Interviewer: The target is a DUF2283 domain-containing protein from Bacillaceae, with this sequence: MIKRIEFNKEVKIGYIQVIKEIKAGMVHETDELKVNPYINLDLDKDNRIIGLEIFRDEANALKNASSKDNFYLKRDNMYSLRLNDNEVASRYSYLGLEFCFSEENHRGFIGFDILDISKYPEKTL

The starting nanobody, numbered sequentially along its chain, is: QVQLVESGGGLVQAEGSLRLSCLVSGDIFSLATVGWYRQAPGKQREFVARISFPGLISYADSVRGRFTISKDNSKKTLYLQMGSLQPEDTAVYYCRLQSGDNYWGQGTQVTVSS

Structure prediction before any mutation:
Amino acid sequence: MIKRIEFNKEVKIGYIQVIKEIKAGMVHETDELKVNPYINLDLDKDNRIIGLEIFRDEANALKNASSKDNFYLKRDNMYSLRLNDNEVASRYSYLGLEFCFSEENHRGFIGFDILDISKYPEKTL
Amino acid sequence: QVQLVESGGGLVQAEGSLRLSCLVSGDIFSLATVGWYRQAPGKQREFVARISFPGLISYADSVRGRFTISKDNSKKTLYLQMGSLQPEDTAVYYCRLQSGDNYWGQGTQVTVSS
């Protein structure tokens, strides 16, 4: 019963399913995003980022977000998630995603772009 | 304020079983991400199993199919049922709780003899 986006403000934790369904056993490793320690990456056996666990003030980006049928915006050869309308001030690319932040220091998480569509097949998004 | 106390470790023969428990003080237990990590001598602490905040269960490849993580919110207790134990499972096992902050237990030793 896991929604595409989960958020609890009391414990300041949020979760984003990058792929549309994460089944039991799919997460093989959890890493910290190097530039932002409040974003954890759930990785599958092929080093795909399948889930994001977000802590503290960064989790507030998920406060008003909801799961929806058209979760990603498709543009040319990429898929984008934006949790708000803030301007992108910094970016960081890792494992086929490009994380977007509203502040120059990789803080103020606003979403990401899926740049490597061969690594992230559309049918799984 | 949040304290984690592991128990259930010990010496067991290969192919044996153990059940670890982690008692957590604090009402956030049911809402937080909880998990087990382990550290063998001379190695870095490694992920074993987690129940993520939204209820997603995950396992490291090395324990998949042999270990089962579960929790009981009413008892504020996290469990790790370890089966088919091998000497390479020998380590100190740590309970972890993640909310806005990280909390670790003191660890419980598991030793698997051949």

Designer: All structures and binding effects here are computed from modelled interfaces rather than measured.

Interviewer: Is the F53W candidate better, worse or the same for binding the target?

Designer: Far worse, by prediction. The binder's F53, in CDR2, rests against target E6, F7, N8 and I13. With tryptophan, no reliable complex emerges, so the larger ring may not fit there.

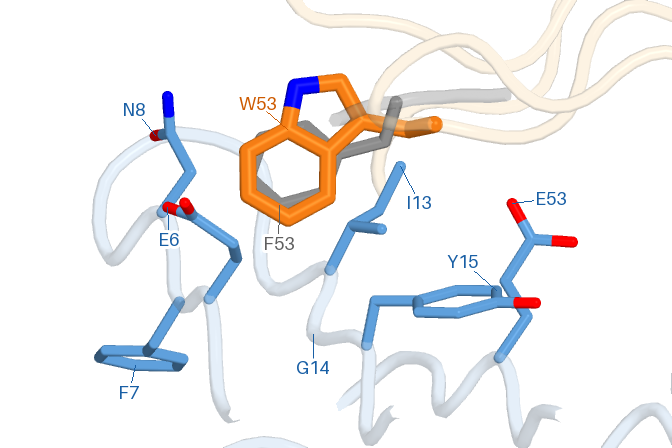
F53W near target E6, N8 and I13, with the old side chain gray, the new one orange and target residues blue. Dashes in these pictures mark polar contacts in a single prediction; the discussion ignores those that don't recur across predictions.

Interviewer: Hypothetically, would L56E make this binder worse or better?

Designer: Much worse, the predictions say. This CDR2 leucine lies against target I2 and I22, and the glutamate candidate has no dependable binding arrangement. A charge is probably costly against those nonpolar side chains.

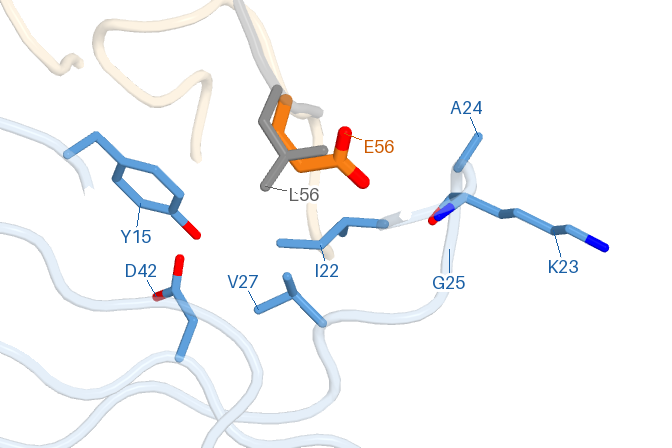
L56E with target Y15, I22, V27 and D42.

Interviewer: Is F53D worth pursuing?

Designer: No, it is predicted to bind far worse. Again the complex cannot be placed with confidence. Aspartate removes the ring that covers target I13 and could put a negative charge near target E6, both plausible penalties.

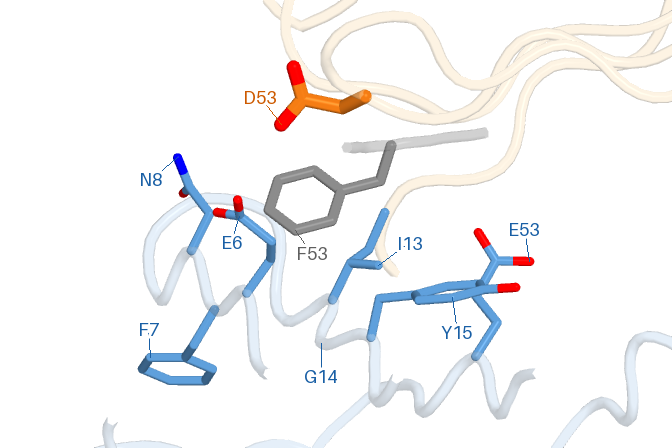
F53D laid onto the earlier design's pose, with target E6, N8, I13 and E53.

Interviewer: Is P54S harmful or helpful?

Designer: Very harmful, going by the prediction. The CDR2 proline nestles against target I2, E6 and Y15, whereas serine yields no trustworthy pose. A small polar side chain probably covers that surface poorly.

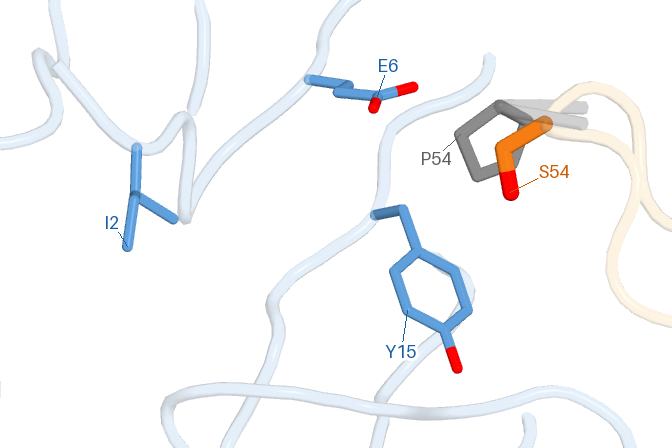
P54S with target I2, E6 and Y15.

Interviewer: Would P54V be expected to raise or lower binding?

Designer: Raise it, most likely. Valine keeps the same target partners, I2, E6 and Y15. The binder's F53 trades target F7 and N8 for Y15 and E53, and its R50 settles against target T30. A branched nonpolar side chain may fill the site while letting the loop adjust. This candidate becomes the parent sequence.

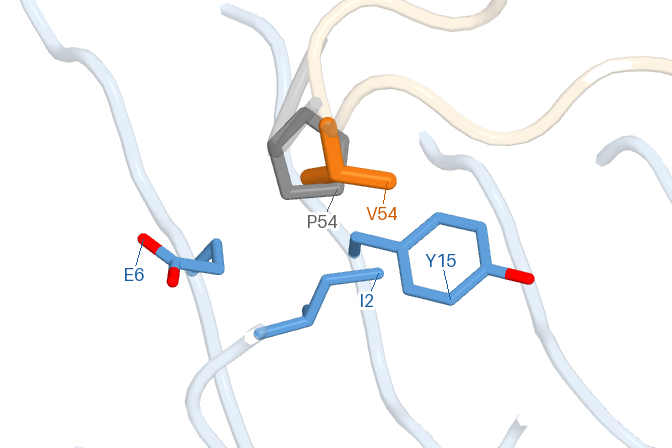
P54V with target I2, E6 and Y15.

Interviewer: How does S58V compare with that parent sequence?

Designer: It is predicted to be far better. The CDR2 serine touches target V27 and hydrogen-bonds to target T30. Valine gives up that bond but lies along target V27, H28, E29 and T30. The binder's framework F47 now meets T30 too, and its R50 switches to a hydrogen bond with that threonine. A fuller side chain may seat this edge better. S58V joins P54V in the parent sequence.

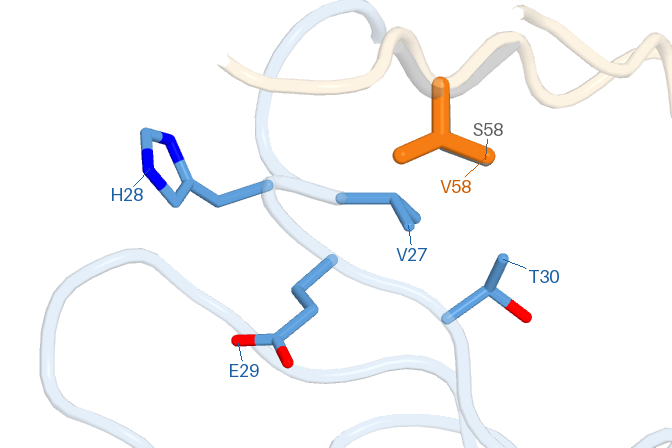
S58V with target V27, H28, E29 and T30.

Interviewer: Would L56Q make for a worse binder or a better one?

Designer: A far worse one, as modelled. The binder's leucine now spans target I2, Y15, I22 and V27. Glutamine retains only I22 and V27, which suggests that even an uncharged polar group is ill suited to this greasy patch.

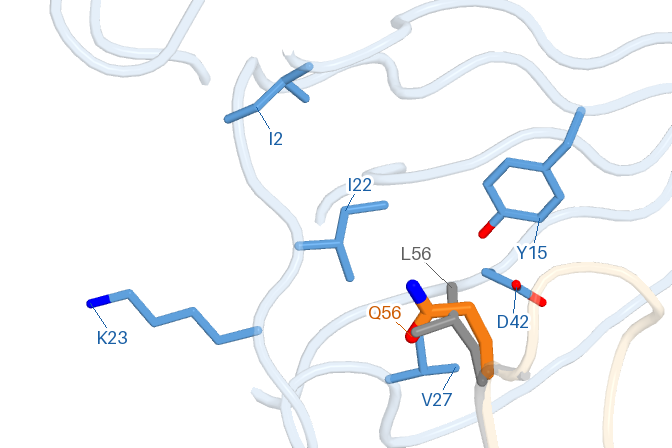
L56Q with target I2, Y15, I22 and V27.

Interviewer: Does S99G merit following up?

Designer: Not for binding, which is predicted to stay about the same. The CDR3 serine only grazes target V11, K12 and F55, and glycine just brushes V11 and I13. The hydroxyl seems to contribute little. The parent sequence keeps serine.

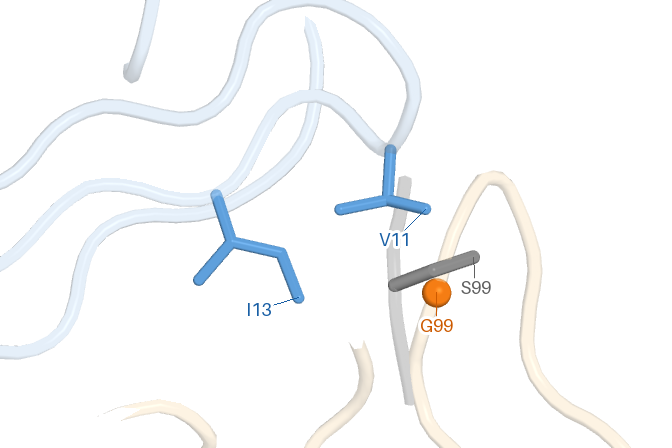
S99G with target V11 and I13.

Interviewer: Does R50N help or harm?

Designer: It does great harm to predicted binding. This CDR2 arginine forms salt bridges with target D42 and E53 and a hydrogen bond with target T30. Asparagine, shorter and neutral, keeps only a faint contact with T30. Losing the partner for those acidic residues is the likely cause.

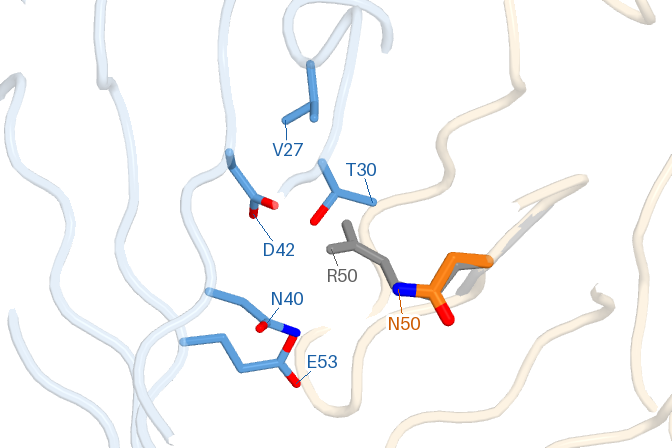
R50N with target T30, D42 and E53.

Interviewer: Should we expect G100F to raise or lower binding?

Designer: Lower it sharply, most likely. The backbone of this CDR3 glycine hydrogen-bonds to the backbone of target V11 and to target R56. Phenylalanine preserves both and adds side-chain contact with V11, so the contacts don't explain the drop. Perhaps the loop needs a shape that glycine adopts more easily.

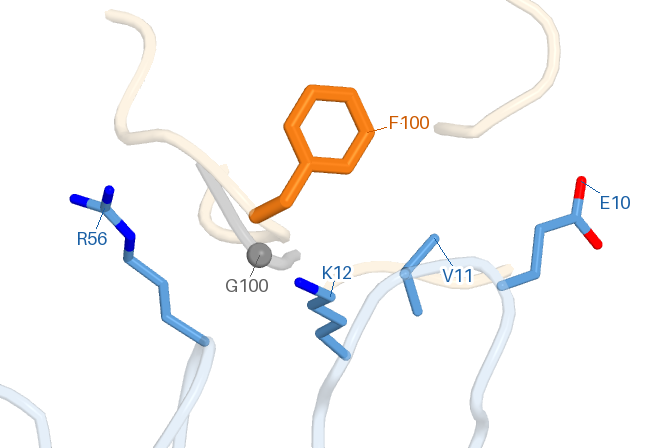
G100F with target E10, V11, K12 and R56.

Interviewer: Is S52H better, worse or the same as the parent sequence?

Designer: Far worse, in the predictions. The CDR2 serine scarcely reaches target E53. Histidine presses against it and hydrogen-bonds to target D42, but the binder's R50 loses its bonds to target D42 and T30, and its L56 loses target V27. The ring appears to displace more valuable interactions than it makes.

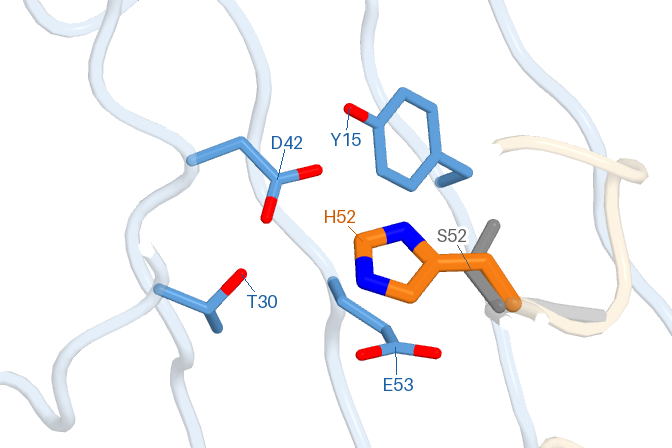
S52H with target Y15, T30, D42 and E53.

Interviewer: Suppose we take L56I. Better or worse?

Designer: Worse, as computed. Isoleucine keeps target Y15, I22 and V27 but loses the leucine's contact with target I2. The two are equally large and nonpolar, so shape seems to matter too, with leucine branching farther from the backbone.

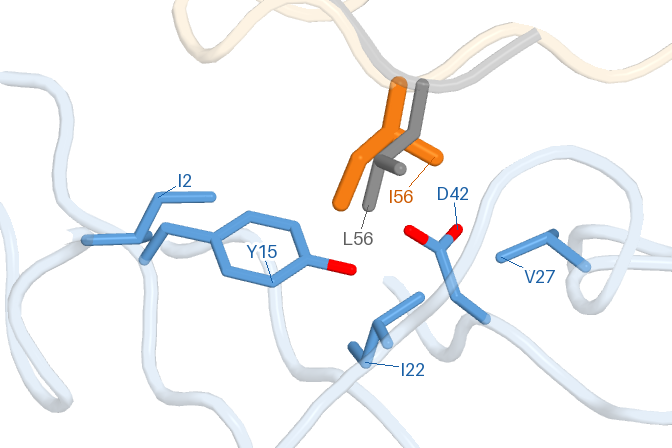
L56I with target I2, Y15, I22 and V27.

Interviewer: Is V58N worth taking further?

Designer: Not for binding; the prediction is roughly unchanged. Asparagine keeps target V27, loses H28 and E29, and hydrogen-bonds to T30. The binder's F47 leaves that threonine while its R50 leans on it. These contacts resemble the original serine's, so they don't explain why asparagine matches valine. Side-chain size may count for more than polarity here. Valine stays.

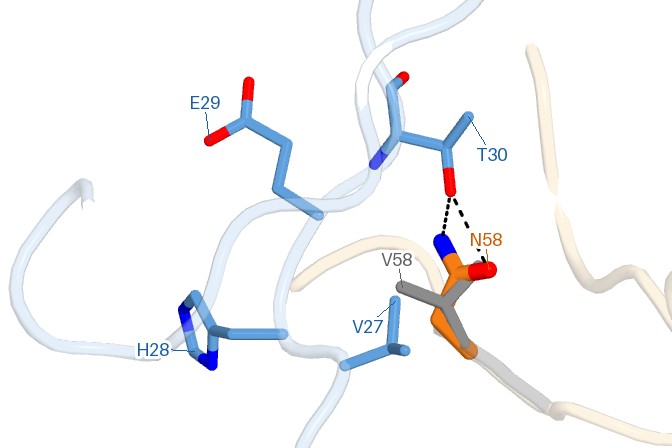
V58N with target V27, H28, E29 and T30.

Interviewer: Is Y59F helpful or harmful?

Designer: Neither, by prediction. Both rings at this CDR2 position have only marginal contact with target H28, so the tyrosine's hydroxyl probably does little at the interface. The parent sequence is unchanged.

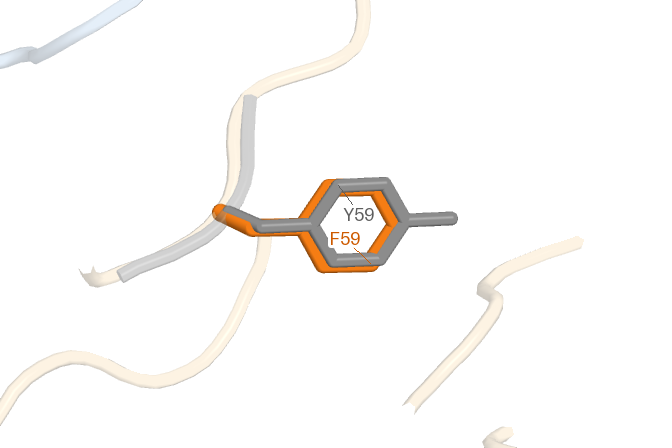
Y59F, with no target residue close enough to be drawn.

Interviewer: Which way would I28W be expected to move binding?

Designer: Down, most likely. The CDR1 isoleucine sits against target V11. Tryptophan keeps that contact and adds target E10, while the binder's R50 picks up packing with target T30. Those gains don't account for the decline, though the bulky ring may be awkward beside this target loop.

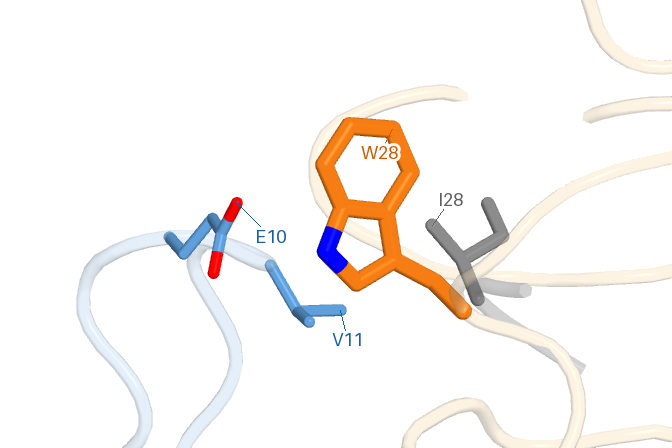
I28W with target E10 and V11.

Interviewer: Where does L31K stand against the parent sequence?

Designer: It is predicted to bind better. The CDR1 leucine contacts target V11. Lysine maintains that contact, presumably through its hydrocarbon stem, and adds a salt bridge with target E10. That charge pairing probably supplies the gain. L31K enters the parent sequence alongside P54V and S58V.

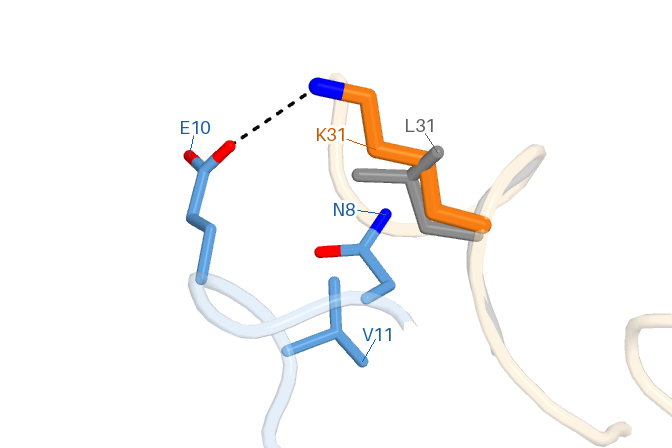
L31K with target N8, E10 and V11.

Interviewer: Would S99Y leave the binder better or worse off?

Designer: Worse off, according to the prediction. The CDR3 serine now lies against target V11. Tyrosine does too, but the binder's I28 loses its own contact with V11. Since glycine is tolerated here, crowding by the large ring is a reasonable inference. Serine stays.

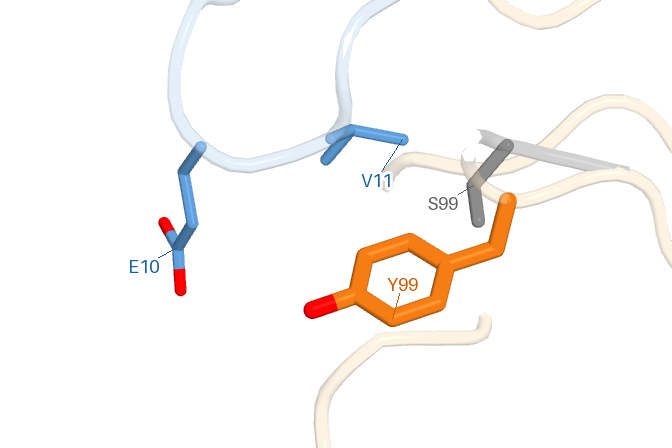
S99Y with target E10 and V11.

Interviewer: Which design comes out best overall?

Designer: The one carrying L31K+P54V+S58V. It is predicted to bind far better than the starting nanobody, and its interface is modelled with confidence. Its sequence is: QVQLVESGGGLVQAEGSLRLSCLVSGDIFSKATVGWYRQAPGKQREFVARISFVGLIVYADSVRGRFTISKDNSKKTLYLQMGSLQPEDTAVYYCRLQSGDNYWGQGTQVTVSS

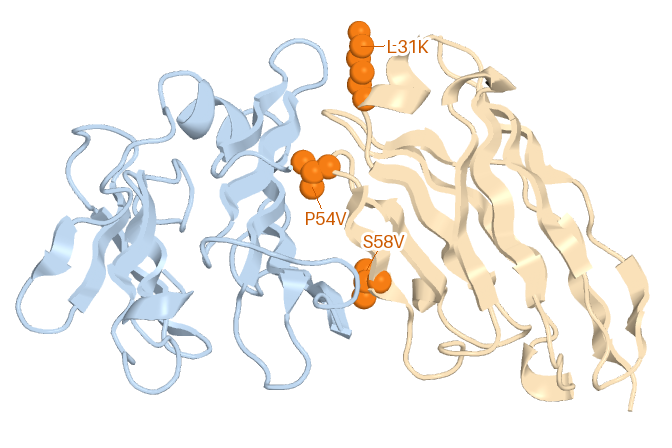
The whole final complex, with the target pale blue, the binder pale orange and the side chains that differ from the start as orange spheres.

Interviewer: What does this target want from a binder?

Designer: The predictions favor a closely fitted, largely nonpolar CDR2 surface. That means F53 against target E6, I13, G14 and Y15, V54 against target I2, E6 and Y15, and L56 across target I2, Y15, I22 and V27. At binder position 58, valine or asparagine does better than serine along target V27 to T30.

They also favor positive charges that reach the target's acids: the binder's R50 for D42 and E53, and its K31 for E10. Around target V11, they prefer I28 in CDR1, a small residue at 99 and glycine at 100. The binder's T33, R64, Q98 and D101 contact target E53, H28, F55 and R56 respectively, but their importance is untested.

The changes to avoid, on these predictions, are polar or acidic replacements at binder positions 53, 54 and 56, the loss of R50, and bulky rings at 28, 52, 99 and 100. Even similar residues, tryptophan at 53 or isoleucine at 56, are disfavored. A new contact is no guarantee of better predicted binding, especially when it costs a neighbor its own.